Client: My target is an archaeal RNA-binding protein: MVMPLNVLEKSVNKRIHLLLKDNRQLEGKLVGYDDYMNMVLEDTEETKDEQVRRIGTVVLRGNNVVAIVPR

My starting design is an antibody Fv: VH: QVQLQQSGPRLVRPSQTLSLTCAISGDSVSNTDGYWNWIRQSPSRGLEWLGYTHYLDEWENDYAVSVKSRITVNPDTSRNQFTLQLNSVTPEDTALYYCARRILLGPLDYWGQGTLVTVSS VL: QSALTQPASVSGSPGQSITISCTGTSSDIGRDNLVSWYQQHPDKAPKVLLYYVKKRASGVSSRFSGSKSGNTASLTISGLQAEDQADYHCSSYASSNALVFGGGTKLTVL

Structure prediction before any mutation:
């Protein structure tokens, strides 16, 4: 699904789930974003191949995001 | 270790073009995470963001609305620098000009030393 | 783009705490948490103190802290020292992906 900027606007300070192009999932609190859908997450958990690890603050390029997973 | 070194003329006549250069060491102007900005400062306006150049697949620019019709920011990869051109200047363009780097959505983390440009006849 | 509003000046005595406000709109300060604070001593370029509202830049004392509520961000300096005397600038991203700055606050330490 296309992720419009108004969805990110409403998600600031909330935890969001992202599916990345490399099949990782990220869950973290949305700190901020720009018009290119680049994002800053904090308190971020990464899931890869069913392994979960905490990775803290992450700056993520918008072109690596496949989808926001709703909660 | 990143350093930004500014150069350019300090006196410009009204209606001419203001041109400044910012040389980069410790990073590359084509760093795909880097946004290469110009900011100016005057007593009446404080700090004012002017624009940037950024490389991702191609060069992109964004400029402040107040100067968008008169400004160009160009990279020079062979010299690892970027330039400001501001056309048709008036005395209101008199200010201390800074170049600065931003990494992604971060702050302006490295600044040049500043160049005071006076626009007067 | 909106200008951010800061008090023109603030003063305090050594050892006291002071707070500098930065007020914008829902299109900048209120949009998200991409707020930064810069310290500028006379004849020097600005230097980043805080970013993402409250994250301290490398080497910045824990005496500097930041917060945000609604459309207002705040910089708090505790345990004021003489070297804190400087100009302080806030910045935010605006909805047009542009940076906007506050007018600056001159802090005097008496």
């Amino acid at each position: 699904m296309v992720m419009p900027l108004n969805v990110l606007e409403k998600s600031v300070n909330k935890r969001i789930h992202l599916l990345l192009k490399d099949n990782r999932q990220l869950e973290g609190k949305l700190v901020g974003y720009d018009d290119y859908m680049n994002m800053v997450l904090e308190d971020t958990e990464e899931t890869k191949d069913e392994q979960v690890r905490r990775i803290g603050t992450v700056v993520l390029r918008g072109n690596n995001v496949v989808a926001i997973v709703p909660r | 270790q990143v350093q930004l070194q500014q150069s350019g003329p300090r006196l410009v006549r009204p209606s001419q073009t203001l041109s400044l250069t910012c040389a980069i060491s410790g990073d590359s102007v084509s760093n795909t995470d880097g946004y290469w900005n110009w900011i100016r400062q005057s007593p009446s306006r404080g700090l004012e963001w002017l624009g940037y150049t950024h490389y991702l697949d191609e060069w992109e620019n964004d400029y402040a609305v107040s100067v968008k019709s008169r400004i160009t920011v160009n990279p020079d990869t062979s010299r690892n620098q970027f330039t400001l051109q501001l056309n048709s200047v008036t005395p209101e363009d008199t200010a201390l000009y800074y170049c600065a780097r931003r990494i992604l959505l971060g702050p302006l983390d490295y600044w040049g030393q500043g160049t005071l440009v006076t626009v007067s006849s | 783009q909106s200008a951010l509003t800061q008090p023109a000046s603030v003063s305090g005595s050594p050892g006291q705490s002071i707070t500098i406000s930065c007020t914008g709109t829902s299109s900048d300060i209120g949009r998200d948490n991409l707020v930064s604070w810069y310290q500028q001593h006379p004849d020097k370029a600005p230097k980043v103190l805080l970013y993402y509202v409250k994250k301290r830049a490398s080497g910045v004392s824990s005496r500097f802290s930041g917060s945000k509520s609604g459309n207002t961000a705040s910089l708090t300096i505790s345990g004021l020292q003489a070297e804190d005397q400087a100009d302080y600038h806030c910045s935010s991203y605006a909805s047009s992906n542009a940076l906007v700055f506050g007018g600056g606050t001159k802090l005097t330490v008496l």

How does it sit on the target?

Consultant: The structures and binding outcomes here are all predictions, with no measurements behind them. H: and L: mark the heavy and light chains, target residues have no prefix, and numbering runs sequentially along each chain.

In CDR-H3, H:Leu105 nestles among Tyr33, Asp34, Asn38, Met39 and Val40, while H:Leu104 rests on Val59. CDR-L1, from L:Arg31 to L:Leu34, follows the target strand from Val31 to Tyr33. L:Tyr52 covers Val31 and Val40, and L:Asn97 meets Asp35. H:Thr32, H:Asp33 and H:Leu56 gather around Arg61 in a target loop.

Client: The first trial changes L:serine 96 to isoleucine in CDR-L3, where the serine only grazes Asp35. Is binding up, down or flat?

Consultant: Flat, by prediction, so the start remains the running best. Isoleucine also just grazes Asp35, and elsewhere H:Leu104 gains contact with Arg61. The added hydrophobic bulk seems to find little to cover.

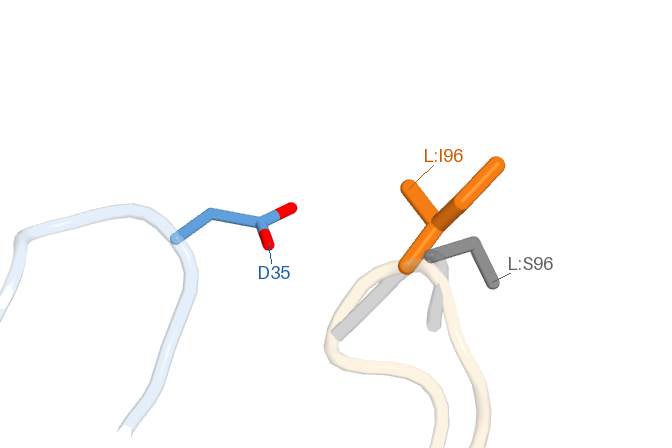
L:serine 96 to isoleucine beside Asp35, with the old side chain gray, the new one orange and the target blue. In every panel, a dashed line is a polar contact in that particular model; some don't hold up in repeat predictions, and the text doesn't count them.

Client: H:Glu60 in CDR-H2 lightly brushes Tyr36. Does changing H:glutamate 60 to lysine gain or lose affinity against the running best?

Consultant: It gains predicted affinity, and the mutation is carried forward. Lysine touches Tyr36 just as lightly, so contacts don't explain the gain. The charge reversal may suit a surface carrying Asp34 and Asp35.

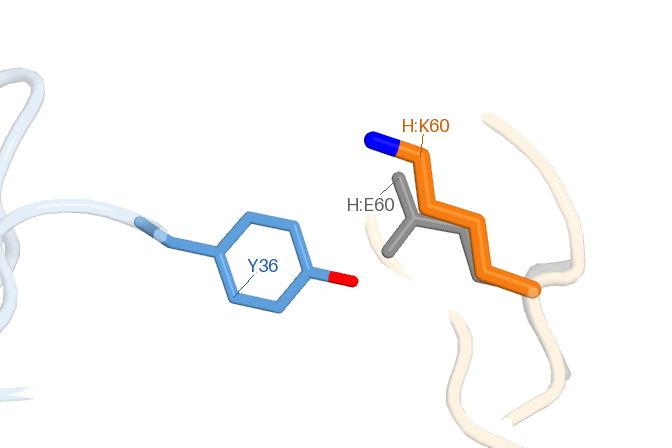
H:glutamate 60 to lysine beside the target's Tyr36.

Client: L:Arg31 lies against Tyr33, hydrogen-bonds to its backbone and forms a salt bridge with Asp35. What happens to affinity on changing L:arginine 31 to tryptophan?

Consultant: Computed affinity falls, so arginine stays. Tryptophan still lies against Tyr33, and H:Tyr35 gains contact with Tyr36, but the hydrogen bond and salt bridge are gone. An aromatic ring apparently cannot replace those polar links beside an acidic loop.

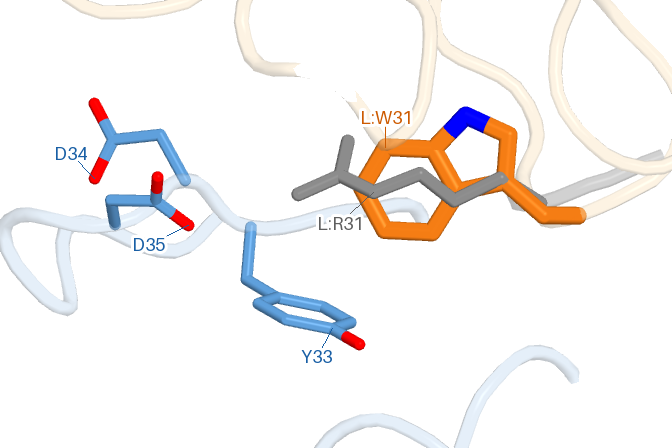
L:arginine 31 to tryptophan with the target's Tyr33, Asp34 and Asp35.

Client: H:Thr32 in CDR-H1 hydrogen-bonds to Arg61. What verdict would you give H:threonine 32 to isoleucine?

Consultant: Neutral; modelled binding is about level, and the running best stands. Isoleucine loses the bond and only skims Arg61, which suggests that this bond contributes little.

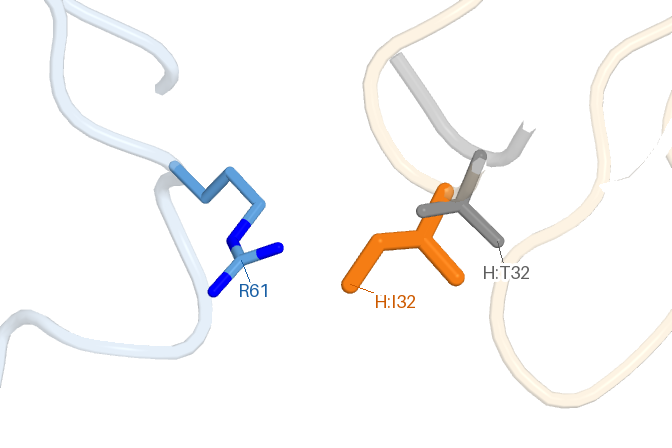
H:threonine 32 to isoleucine beside the target's Arg61.

Client: H:Arg102 in CDR-H3 has no lasting contact with the target. Would H:arginine 102 to asparagine compromise the hold?

Consultant: Unlikely; the hold is predicted to tighten, and the mutation joins H:Lys60 in the running best. Asparagine makes no lasting contact either. Elsewhere H:Leu104 gains Asn38, while H:Asp33 loses its salt bridge to Arg61 and L:Asn97 loses its packing and hydrogen bond with Asp35. That exchange doesn't readily explain the gain, though a smaller, neutral residue may let the loop settle better.

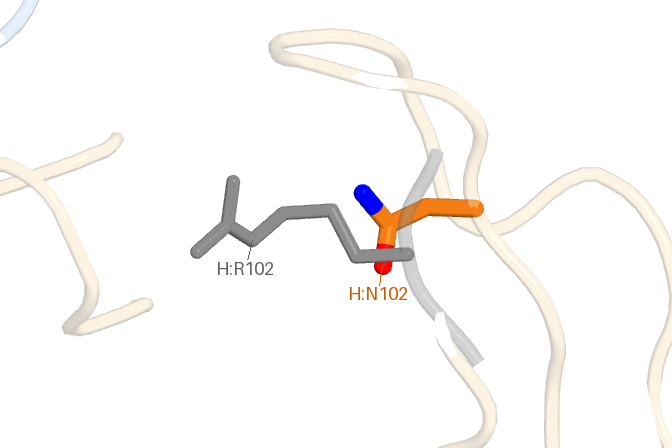
H:arginine 102 to asparagine, with no target residue near enough to draw.

Client: H:Tyr35 in CDR-H1 makes only glancing contact with Arg61. How does H:tyrosine 35 to asparagine look for binding?

Consultant: Poor; predicted binding deteriorates sharply, so tyrosine is kept. Asparagine has no stable target contact, and H:Leu104 loses Asn38. H:Asp33 regains its salt bridge, H:His54 meets Tyr36 and L:Lys55 meets Thr57, without making up the loss. Such scattered shifts suggest that the ring supports the surrounding loops.

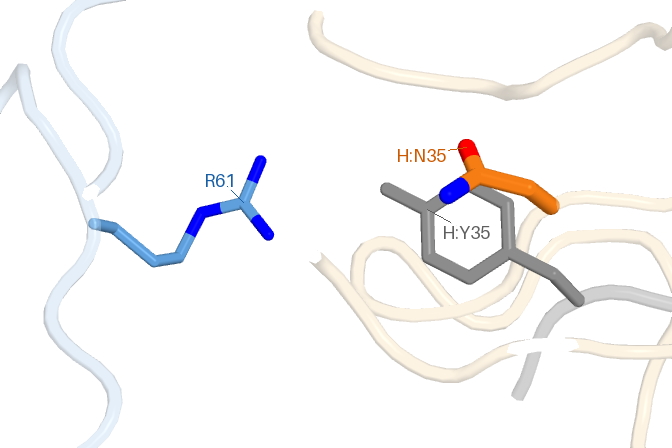
H:tyrosine 35 to asparagine near the target's Arg61.

Client: L:Asn33 hydrogen-bonds to Asn13, rests on Val31, and bonds to the Val31 backbone through both its side chain and its own backbone. Up, down or flat after L:asparagine 33 to glutamine?

Consultant: Flat in the predictions, leaving the running best as it is. Glutamine keeps the bond between backbones and leans on Asn13 and Val31. That packing may offset the two lost side-chain hydrogen bonds.

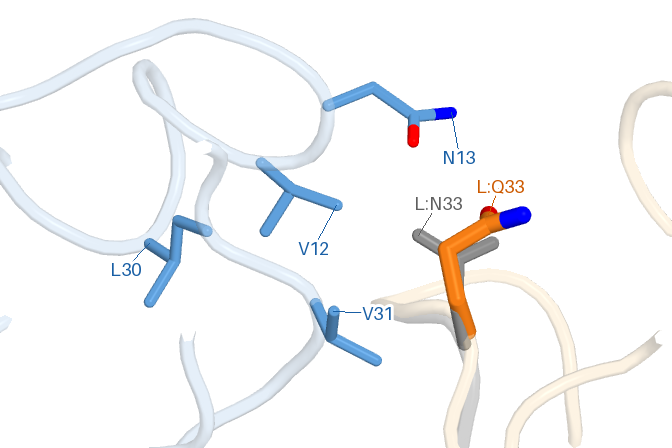
L:asparagine 33 to glutamine among the target's Val12, Asn13, Leu30 and Val31.

Client: Back at the tyrosine that grazes Arg61, does H:tyrosine 35 to tryptophan gain or lose affinity?

Consultant: It loses computed affinity and is set aside. Tryptophan finds no steady contact with the target. Around Arg61, H:Thr32 gains a hydrogen bond and H:Asp33 a salt bridge, but H:Leu56 loses its packing. Since asparagine costs more, I infer that a ring helps here and that tyrosine's is the better fit.

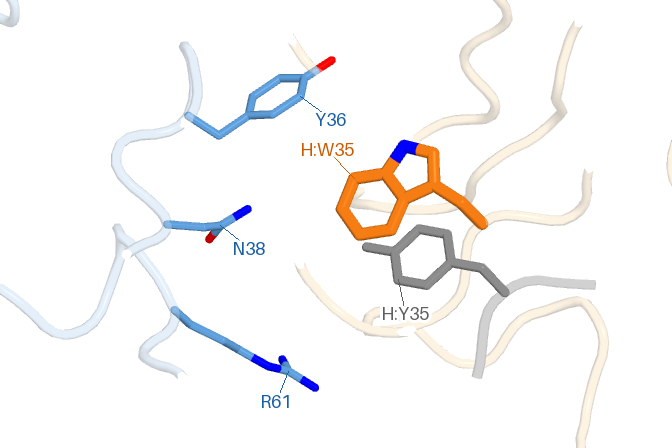
H:tyrosine 35 to tryptophan with the target's Tyr36, Asn38 and Arg61.

Client: H:Leu105 sits against Tyr33, Asp34, Asn38, Met39 and Val40. What happens to affinity with H:leucine 105 to asparagine?

Consultant: Predicted affinity falls steeply, and leucine stays. The variant cannot be placed reliably on the target, so its contacts are unknown. Asparagine is close to leucine in size but polar, and burying its amide against this largely hydrophobic patch probably sheds water with little in return.

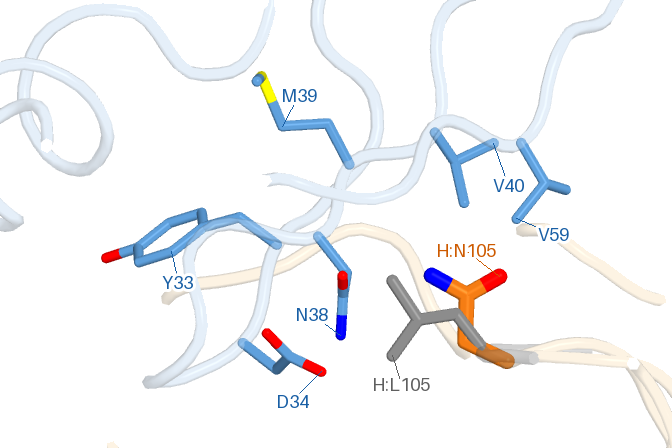
H:leucine 105 to asparagine, overlaid on the earlier design's pose, with the target's Tyr33, Asp34, Asn38, Met39, Val40 and Val59.

Client: L:Ala94 in CDR-L3 makes no consistent target contact. What is your verdict on L:alanine 94 to leucine?

Consultant: Favourable; modelled binding goes up, and leucine enters the running best alongside H:Lys60 and H:Asn102. It makes no consistent contact itself, but its neighbour L:Ser95 now hydrogen-bonds to Asp35, both backbone to backbone and through a side chain. The bond from L:Asp32 to the Tyr33 backbone, seen at the start, also reappears. Leucine may fill space within the antibody and steady these loops.

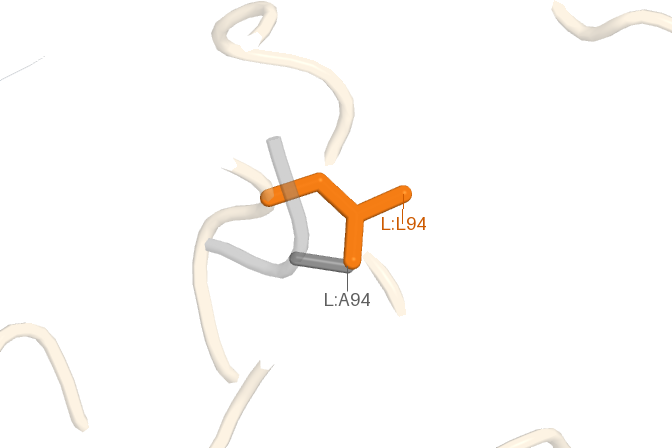
L:alanine 94 to leucine, with no target residue close enough to show.

Client: L:Ser96 now brushes both Asp35 and Tyr36. Would L:serine 96 to tyrosine compromise the hold?

Consultant: Yes, a weaker hold is expected, so serine remains. Tyrosine presses against Asp35, and L:Ser95 loses a hydrogen bond to that residue. Isoleucine is tolerated here in the starting design, so the cost may come from the larger ring disturbing a bond that the start lacks.

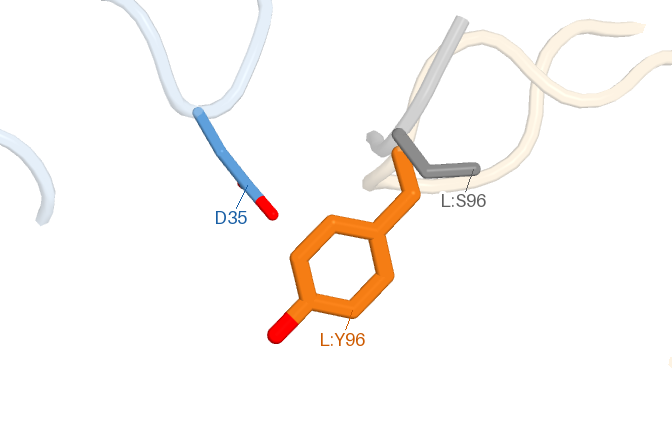
L:serine 96 to tyrosine beside the target's Asp35.

Client: Returning to L:Asn33, with its hydrogen bonds to Asn13 and Val31, how does L:asparagine 33 to leucine look?

Consultant: Unremarkable, with predicted binding about the same and asparagine retained. Like glutamine, leucine contacts Asn13 and Val31 and preserves the backbone pairing. The side chain apparently need not be polar.

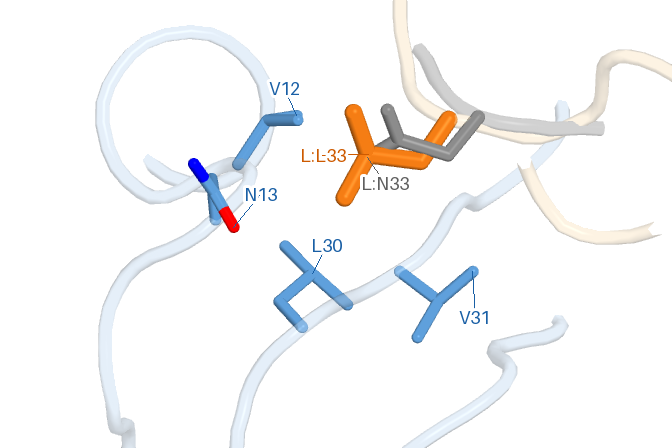
L:asparagine 33 to leucine among the target's Val12, Asn13, Leu30 and Val31.

Client: At that same residue spanning Asn13 and Val31, is binding up, down or flat after L:asparagine 33 to valine?

Consultant: Far down, by prediction, so the running best is unchanged. Valine still touches Val31, but loses both Asn13 and the backbone pairing. L:Asp32 also loses its bond to Tyr33, and L:Lys54 comes near the like-charged Lys29 of the target. Unlike asparagine, glutamine and leucine, valine branches right beside the backbone, which may pull this stretch out of line with the target strand.

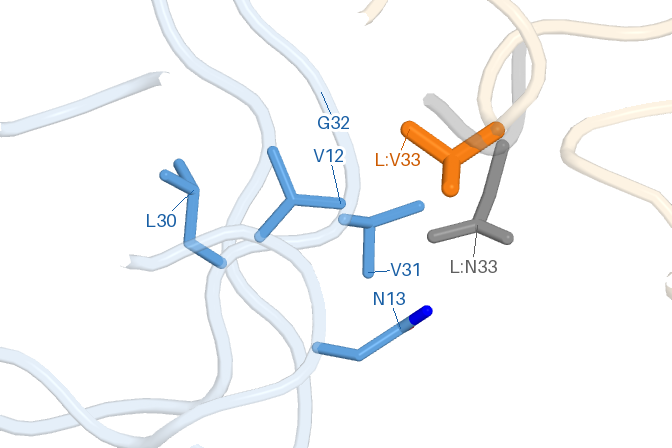
L:asparagine 33 to valine with the target's Val12, Asn13, Leu30, Val31 and Gly32.

Client: L:Asp32 rests against Val12 and Gly32 and hydrogen-bonds to the Tyr33 backbone. Does L:aspartate 32 to leucine gain or lose affinity?

Consultant: It loses a great deal of predicted affinity, and aspartate is kept. Leucine lies against Tyr33 but makes none of the old interactions. L:Arg31 loses its bond to the Tyr33 backbone and L:Lys55 its bond to Thr57, although H:Tyr35 gains one to Arg61. Aspartate probably pins CDR-L1 to the strand by accepting a hydrogen bond, which a leucine side chain cannot do.

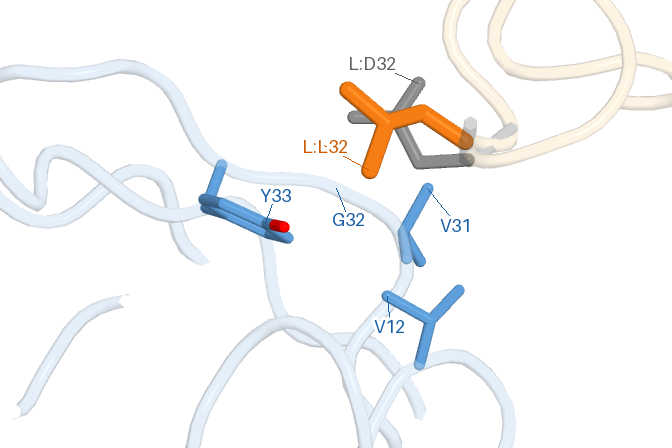
L:aspartate 32 to leucine with the target's Val12, Val31, Gly32 and Tyr33.

Client: L:Leu34 lies over Gly32. What happens to affinity with L:leucine 34 to aspartate?

Consultant: Computed affinity falls a long way, so leucine stays. No trustworthy bound arrangement emerges from which to read contacts. Glycine leaves a flat spot on the strand that leucine can cover, and burying a charge there is probably costly.

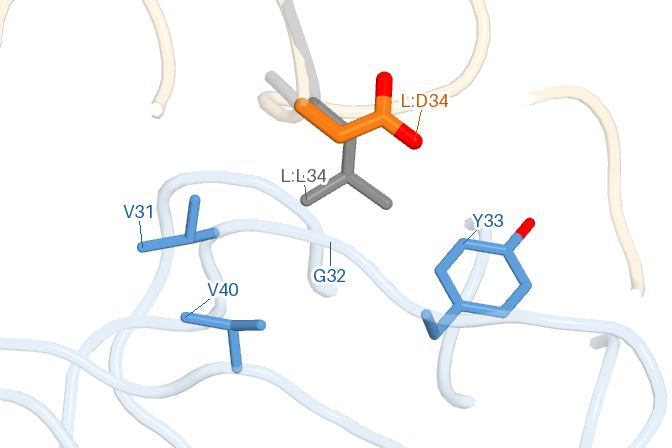
L:leucine 34 to aspartate, overlaid on the earlier design's pose, with the target's Val31, Gly32, Tyr33 and Val40.

Client: Which design is best overall?

Consultant: The one combining H:glutamate 60 to lysine, H:arginine 102 to asparagine and L:alanine 94 to leucine. It is predicted to bind far better than the start, with a confidently modelled interface. Its sequence is: VH: QVQLQQSGPRLVRPSQTLSLTCAISGDSVSNTDGYWNWIRQSPSRGLEWLGYTHYLDEWKNDYAVSVKSRITVNPDTSRNQFTLQLNSVTPEDTALYYCARNILLGPLDYWGQGTLVTVSS VL: QSALTQPASVSGSPGQSITISCTGTSSDIGRDNLVSWYQQHPDKAPKVLLYYVKKRASGVSSRFSGSKSGNTASLTISGLQAEDQADYHCSSYLSSNALVFGGGTKLTVL

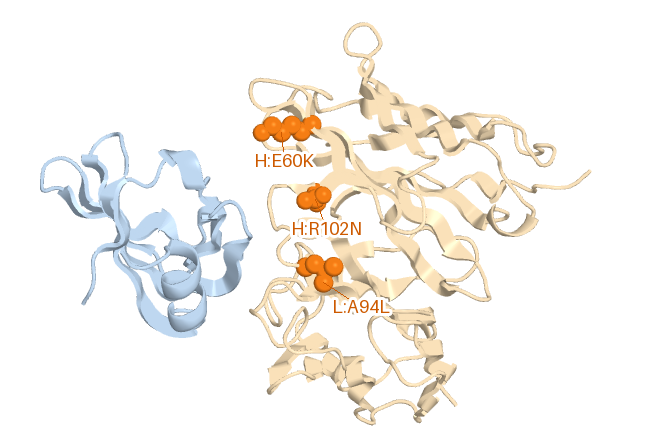
The whole final complex, with the target pale blue, the binder pale orange and the side chains that differ from the start as orange spheres.

Client: So what does this target want from a binder?

Consultant: The predictions favour hydrophobic side chains at H:Leu105, against Met39 and Val40, and at L:Leu34, over Gly32. They also favour hydrogen bonds from CDR-L1 to the target's backbone: L:Arg31 and L:Asp32 engage Tyr33, while asparagine, glutamine or leucine at L:33 preserves the pairing with Val31. Near Arg61, H:Thr32 tolerates isoleucine, but H:Tyr35 is best kept despite its slight contact.

The predicted gains come from residues with little or no direct contact: a positive charge at H:60, a smaller neutral residue at H:102 and a larger hydrophobic one at L:94. The changes to avoid are polar or charged replacements for H:Leu105 and L:Leu34, hydrophobic replacements for L:Arg31 and L:Asp32, valine at L:33, and tyrosine at L:96 beside the hydrogen bonds to Asp35.